Side-chain replacements in a minibinder against a Bacteroidota phosphohistidine phosphatase

The target was a phosphohistidine phosphatase from unclassified Bacteroidota, possibly a single domain of that protein.

Target sequence: MKTLILVRHAKSSWDNPLISDHDRPLLEIGKKRTRLVIAKLQEMKVQPDLIISSSAVRAIETARYLAKGVNYPVEMIKTSSVYYTASARELLNEFLDMPDRFNTIMLVGHNPTMTNLTNKFLSNPIDNLPTTGIVQICFKTDKWDQIHLSKIESQAVITPKNLNGNH

Starting minibinder sequence: MTELEKIVEKFINSVAKALAKAEKVLDALYKKEQAIIKKYGGDPGNDDYNKAIKKVGNQIEDAEWDLEIALDNAFEQFPYDLIQLAKQ

Predicted complex (target, then binder):
Amino acid sequence: MKTLILVRHAKSSWDNPLISDHDRPLLEIGKKRTRLVIAKLQEMKVQPDLIISSSAVRAIETARYLAKGVNYPVEMIKTSSVYYTASARELLNEFLDMPDRFNTIMLVGHNPTMTNLTNKFLSNPIDNLPTTGIVQICFKTDKWDQIHLSKIESQAVITPKNLNGNH
Amino acid sequence: MTELEKIVEKFINSVAKALAKAEKVLDALYKKEQAIIKKYGGDPGNDDYNKAIKKVGNQIEDAEWDLEIALDNAFEQFPYDLIQLAKQ
């Protein structure tokens, strides 16, 4: 079974106009909301074999928080600018080429790509994946190059707002 | 209209739509909140008041969060569209 975990980075700052979009940092509210999502991932016993991230500062920082929360070594996170610019089709092609020794891959990236790729697989499309929103998709295959043709075993959408709604 | 002009118009329309929807929803919730306060005289010792005022307060927070989500989406869509255009 192959499991794909798609994450939109946490809410980031627009406060400093001298910082490029690539380098915008996380807001404190973004970090707080990420802690809610981490608690849910721990409850679900999520254990990624590989965490990959866009090269954007906000994506890397989100990936580091998530990695710590699921006991993944932060130094093992793979980063690439490919995930900063990718369309959903380009991102799917990256996953089709992944080594089959990885069963659970987490990617921290950006909208609209996270939403668009999610909607290729979800039974009921979503309007948008919010910041620190997570989609988990479990495919009935042992091959990454078959996930686009595979039946889906399960799917879940986790958002900070839905987790906060008991408060 | 050029592709760049279409991208700019899409961004402006997305922001305008998010603000208009939020205004409509929040105006209705603020009116509901005022009606609850008036009905119970704002009495913090009344359990029915406390339940009703907390519920509408949560609805207001949810609507404000929905606006934030829509704006965050518009502000990320715009640079993404520019990046895809530049790839052509």

None of these binders was made or assayed, and all structures and effects on binding are computed predictions.

The starting minibinder served as the template, the best design so far, and p.Trp65Asn left its predicted affinity essentially unchanged. Trp65, in the binder's second helix, had rested against target Arg33, Pro160, Lys161 and Asn164, whereas the smaller Asn65 held no lasting contact. Binder Asp62 and Asp66 also lost their links to target Lys161. This patch apparently contributed little despite its breadth, and the template was kept.

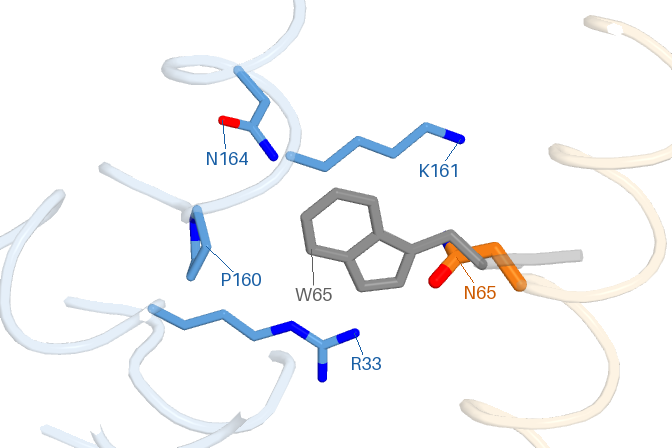
The p.Trp65Asn site, with the old side chain in gray, the new one in orange, and target Arg33, Pro160, Lys161 and Asn164 in blue. These views use one predicted model apiece and draw its polar contacts as dashes; the discussion ignores those that don't recur across predictions.

With p.Glu68Gln, predicted affinity was lower. Glu68, further along the same helix, had lain against target Lys11 and formed salt bridges with it and Arg33, but the new design could not be placed reliably on the target. Because glutamine has nearly the shape of glutamate without its charge, the loss probably reflected a need for an anion beside these basic residues.

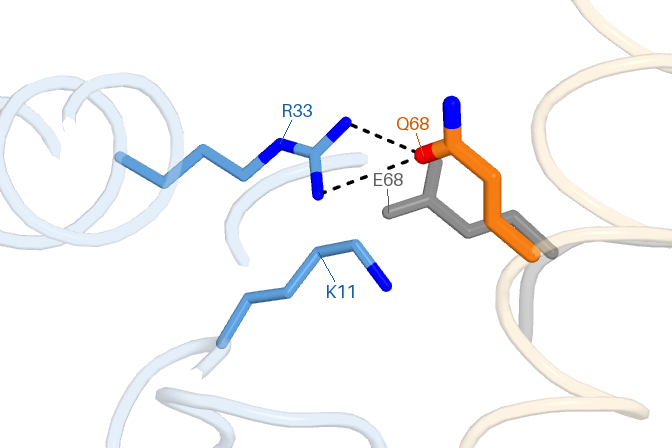
Replacement p.Glu68Gln beside target Lys11 and Arg33.

The combination p.Glu68Gln+p.Asn73Ala+p.Glu76Phe was predicted to destabilize the complex severely. Besides the salt bridges of Glu68, it removed the side chain of Asn73, which had hydrogen-bonded to target Asn111 and touched Asn128. It also removed Glu76, which had paired with target Arg8 and Arg58 and hydrogen-bonded to His9 and the backbone of Asn111. No dependable binding arrangement emerged, and the damage could not be divided among the replacements.

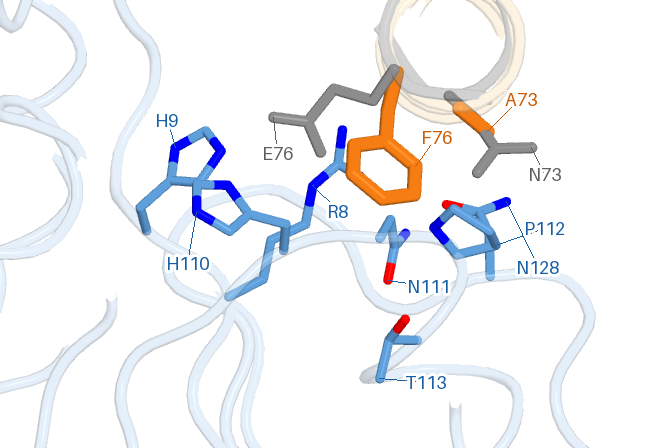
Replacements p.Glu76Phe and p.Asn73Ala, overlaid on the template's pose, near target Arg8, His9, Asn111 and Asn128.

For p.Glu76Ile alone, predicted affinity was much lower, and the binder's placement was again uncertain. Isoleucine can neither balance the charge of target Arg8 and Arg58 nor accept hydrogen bonds through its side chain. A hydrocarbon here would presumably leave a polar, cationic pocket without a partner.

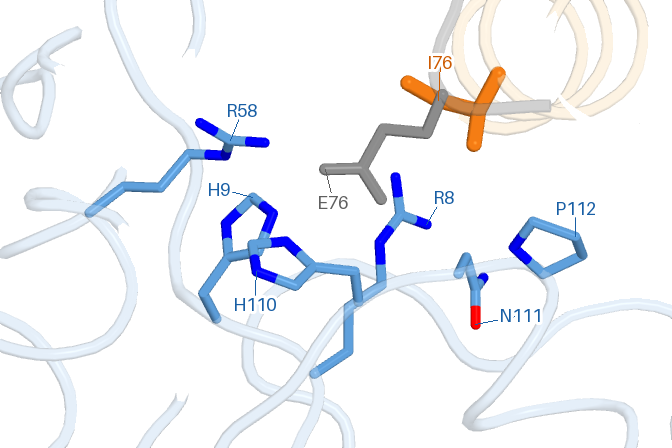
Replacement p.Glu76Ile among target Arg8, His9, Arg58 and Asn111.

Replacement p.Trp65Asp made no appreciable difference to predicted affinity. Like asparagine, aspartate kept none of the tryptophan's contacts, and it found no steady partner in target Arg33 or Lys161 despite its charge. Binder Asp62 and Asp66 again parted from Lys161, while binder Pro79 came to touch target Asp21. The result reinforced the inference that the indole was dispensable, but gave no reason to change the template.

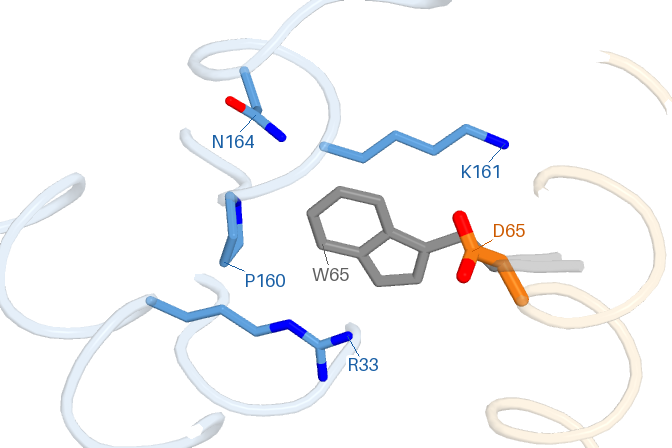
Replacement p.Trp65Asp near target Arg33, Pro160, Lys161 and Asn164.

Predicted affinity stayed about level with p.Lys54Arg. Lys54, earlier in the second helix, had only grazed the target's C-terminal His167, and Arg54 made no persistent contact. The backbone of binder Asp62 lost its hydrogen bond to target Lys161, with no evident cost. An exchange of cations at the rim of the interface was apparently tolerated, and the template stood.

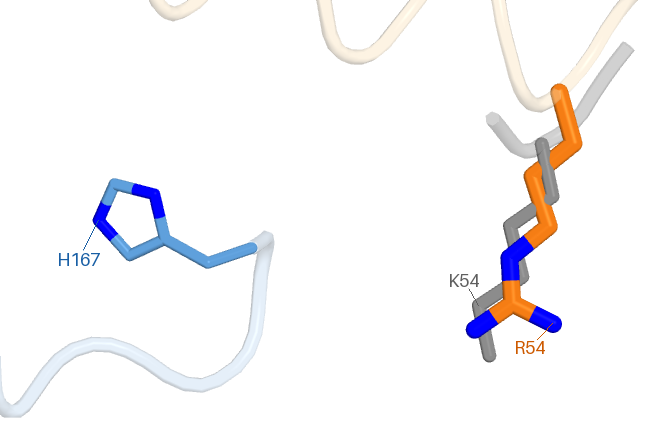
Replacement p.Lys54Arg near target His167.

The design p.Glu76Phe+p.Gln77Phe+p.Ile83Leu had a far lower predicted affinity. In the template, Gln77 lay against target Pro112 and Ile83 against target Thr85, but no trustworthy arrangement was obtained for their successors. Losing the carboxylate at position 76 was a plausible sufficient cause, given the result with isoleucine, so little could be learned about the other two positions.

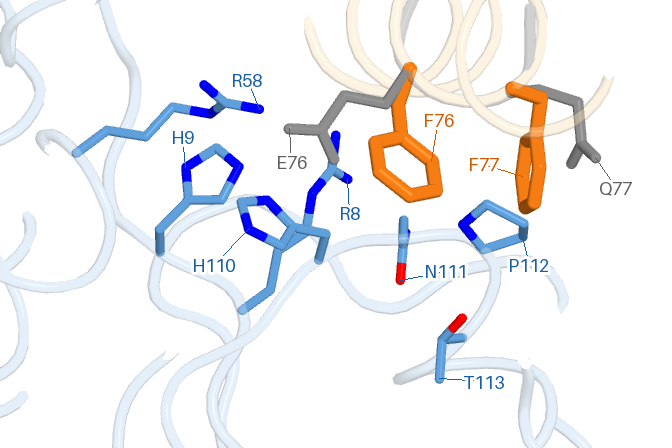
Replacements p.Glu76Phe and p.Gln77Phe, overlaid on the template's pose, near target Arg8, His9, Arg58 and Pro112.

Replacement p.Glu76Asp was predicted to stabilize the complex. Aspartate, shorter by a methylene group, retained the salt bridge with target Arg8 and gained one with Arg24, while giving up the contacts with Arg58, His9 and Asn111. Elsewhere, binder Pro79 met target Asp21, Asp62 traded its earlier contacts with target Lys161 for a salt bridge, and Trp65 left target Pro160. The contacts alone did not explain the gain, although a shorter acid may have let the helix sit more comfortably while still supplying the charge. This design became the template.

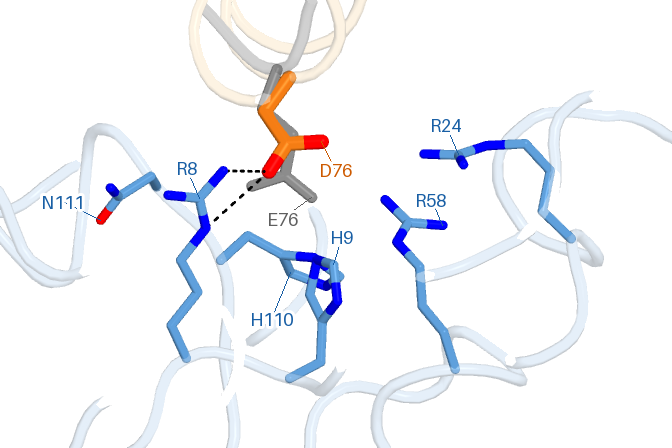
Replacement p.Glu76Asp among target Arg8, His9, Arg24, Arg58 and Asn111.

On this template, p.Gln84Glu lowered predicted affinity. Gln84, near the binder's C-terminus, had hydrogen-bonded to the backbone of target Thr85. Glu84 lost that bond and brought a negative charge close to target Glu90, so repulsion and the missing amide donor were both likely contributors. Binder Asp76 also lost target Arg24, and binder Ile83 lost target Tyr84. Added contacts elsewhere, including a hydrogen bond from binder Glu61 to target Asn166, did not compensate.

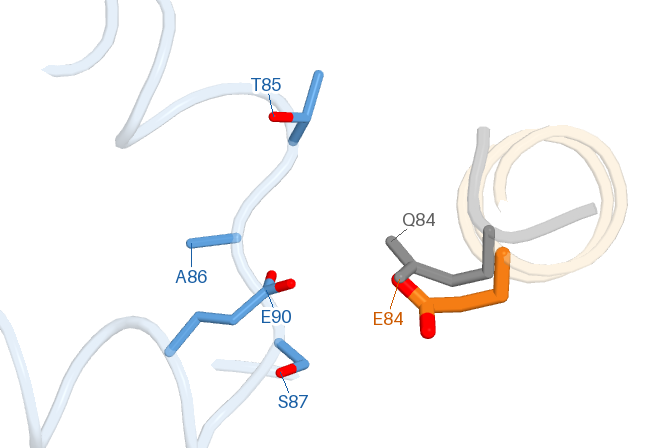
Replacement p.Gln84Glu beside target Thr85 and Glu90.

A much lower affinity was predicted for p.Lys87Asn. Lys87, a helical turn beyond Gln84, had rested on target Thr85, hydrogen-bonded to its backbone and formed a salt bridge with Glu90. Asn87 sustained none of these interactions, presumably because it lacked both reach and positive charge. Renewed packing by binder Asp62, Trp65 and Asn73 did not offset the loss.

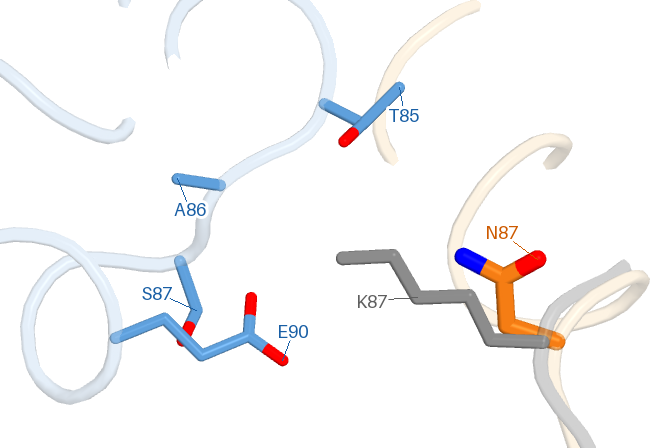
Replacement p.Lys87Asn beside target Thr85 and Glu90.

Together, p.Gln77Glu+p.Ile83Val+p.Gln84Val were predicted to destabilize the complex greatly. The original residues had touched target Pro112, packed against Tyr84 and Thr85, and bonded to the Thr85 backbone, respectively. The new design had no reliable placement. Valine cannot reproduce the hydrogen bond of Gln84 and is less suited to a helix, while Glu77 added a charge, but none of these possible causes was isolated.

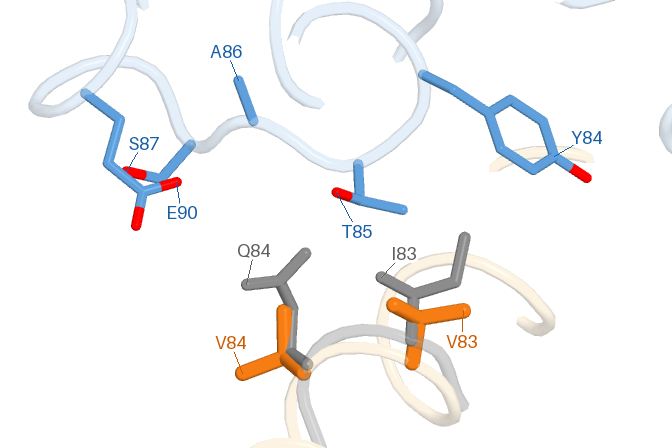
Replacements p.Ile83Val and p.Gln84Val near target Tyr84, Thr85 and Glu90.

For p.Glu68Thr+p.Asp76Tyr+p.Gln77Val, predicted affinity fell steeply, and the geometry of the complex was left in doubt. The design removed the acid facing target Lys11 and Arg33, the acid facing Arg8 and Arg24, and the glutamine on Pro112. Neutral replacements at either acidic position had already been unfavorable alone, so lost charge pairing was a likely explanation. The role of Val77 remained unknown.

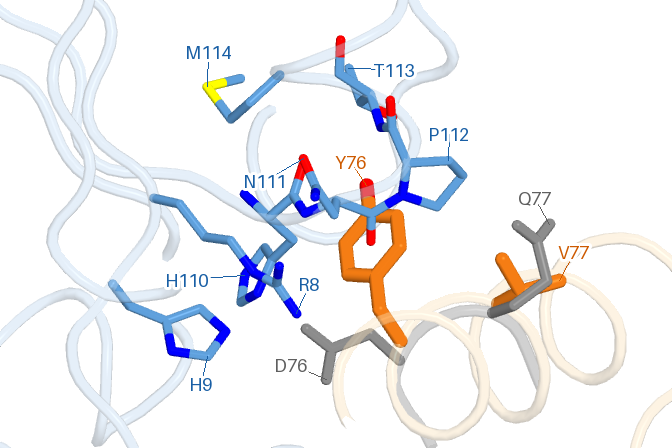
Replacements p.Asp76Tyr and p.Gln77Val, overlaid on the template's pose, near target Arg8, His9, Asn111 and Pro112.

The set p.Phe75Ile+p.Ile83Val+p.Lys87Gln gave a far lower predicted affinity. Ile75 still lay against target Trp14, as Phe75 had, and Val83 kept target Thr85 but lost Tyr84. Gln87 merely brushed Thr85, without the backbone hydrogen bond or the salt bridge to Glu90, and binder Asp76 lost target Arg24. The resemblance to p.Lys87Asn suggested that removing the lysine mattered, although the other replacements may have shared responsibility.

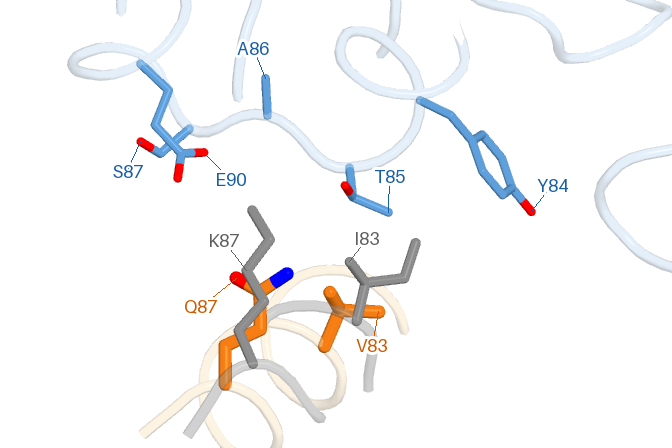
Replacements p.Lys87Gln and p.Ile83Val near target Tyr84, Thr85 and Glu90.

Replacement p.Glu68Phe was predicted to destabilize the complex markedly. No credible arrangement was found once a phenyl ring took the place of the carboxylate paired with target Lys11 and Arg33. Aromatic rings can interact with cations, but that was evidently no substitute here. As with glutamine, the missing charge was the probable cause, perhaps aggravated by the ring's bulk.

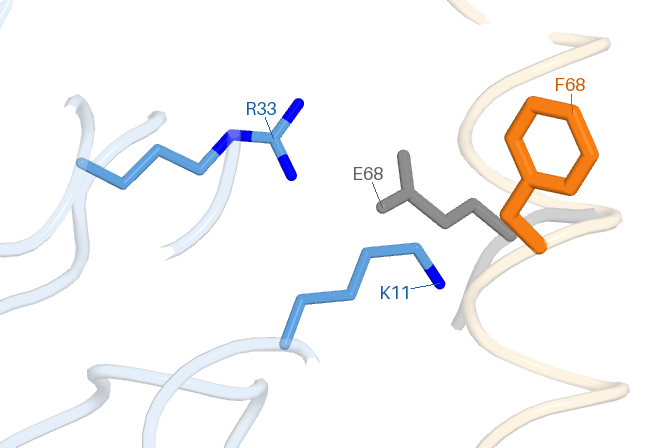
Replacement p.Glu68Phe beside target Lys11 and Arg33.

With p.Phe75His, predicted affinity was higher. His75 packed against target Trp14, in a loop, just as Phe75 had, and no other contact changed. The contacts therefore did not account for the gain, though a smaller, more polar ring may have suited this site while preserving aromatic packing. His75 joined Asp76 in the template.

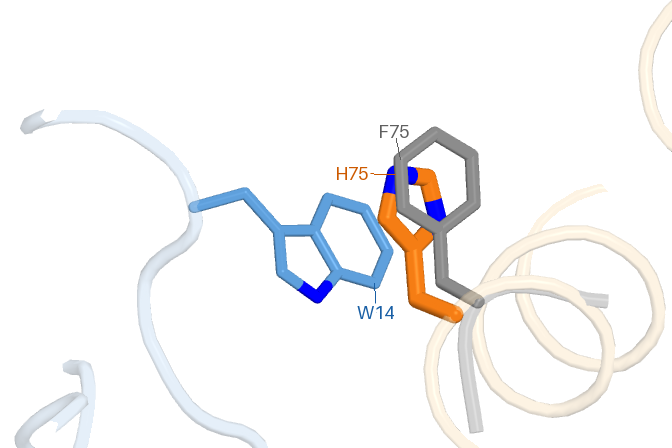
Replacement p.Phe75His against target Trp14.

The combination p.Ile12Glu+p.Leu67Tyr+p.Ile69Glu raised predicted affinity. Position 12, in the first helix, and position 67, in the second, had no steady target contact before or after, while Glu69 lay against target Pro130 as Ile69 had. Binder Asp62 exchanged its salt bridge to target Lys161 for packing, and Trp65 gained target Pro160 and Asn164. Meanwhile, binder Glu68 lost its salt bridge to target Lys11, and the backbone of binder Asp72 lost its hydrogen bond to target Arg8. These shifts offered no clear explanation. Added negative charge may have complemented the basic target surface, but no single replacement could be credited, and all three were carried forward.

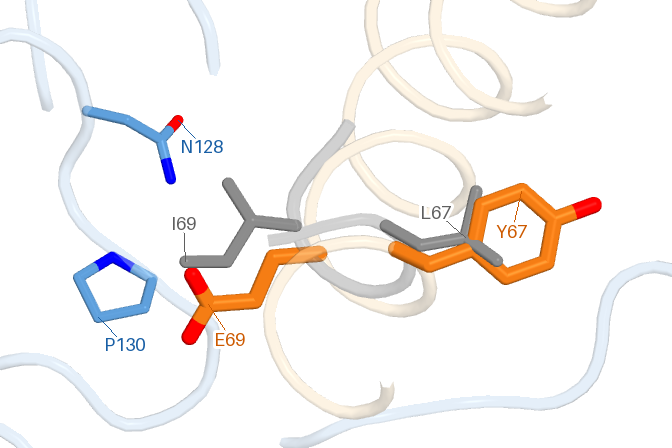
Replacements p.Ile69Glu and p.Leu67Tyr, shown with target Asn128 and Pro130.

The best design overall was thus p.Ile12Glu+p.Leu67Tyr+p.Ile69Glu+p.Phe75His+p.Glu76Asp, with a much higher predicted affinity than the starting minibinder and a confidently modelled interface.

Final minibinder sequence: MTELEKIVEKFENSVAKALAKAEKVLDALYKKEQAIIKKYGGDPGNDDYNKAIKKVGNQIEDAEWDYEEALDNAHDQFPYDLIQLAKQ

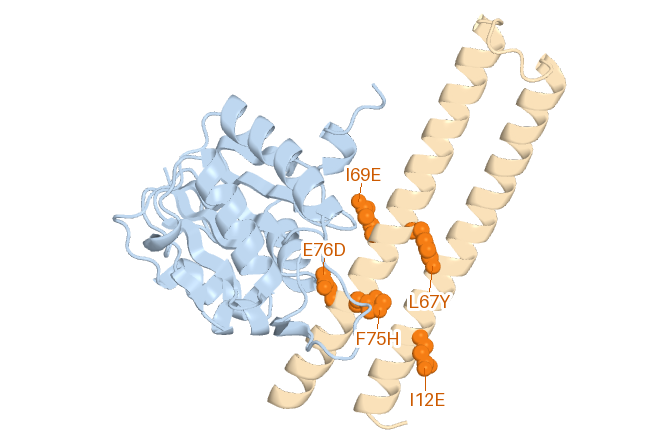
The whole final complex, with the target in pale blue, the binder in pale orange, and side chains that differ from the start as orange spheres.

Taken together, the predictions favored a helix that presented acids to the target's basic residues and a cation to its Glu90. Binder position 76 called for a carboxylate, preferably aspartate, which in the final model reached target Arg8, Arg24, Arg58 and His9 despite lying near Asp21. Position 68 favored glutamate, paired with target Arg33, while binder Asp72, which was never varied, paired with Lys11. Toward the C-terminus, the predictions favored lysine at 87 for target Glu90 and the Thr85 backbone, and a neutral hydrogen-bond donor, glutamine, at 84. Histidine was preferred to phenylalanine at 75, against target Trp14.

Binder Trp65 and Lys54 tolerated the replacements tried, whereas the needs of positions 69, 73, 77 and 83 were not separately established. The changes to avoid, according to the predictions, were neutral or hydrophobic side chains at 68 and 76, an acid at 84, and a short, uncharged side chain at 87.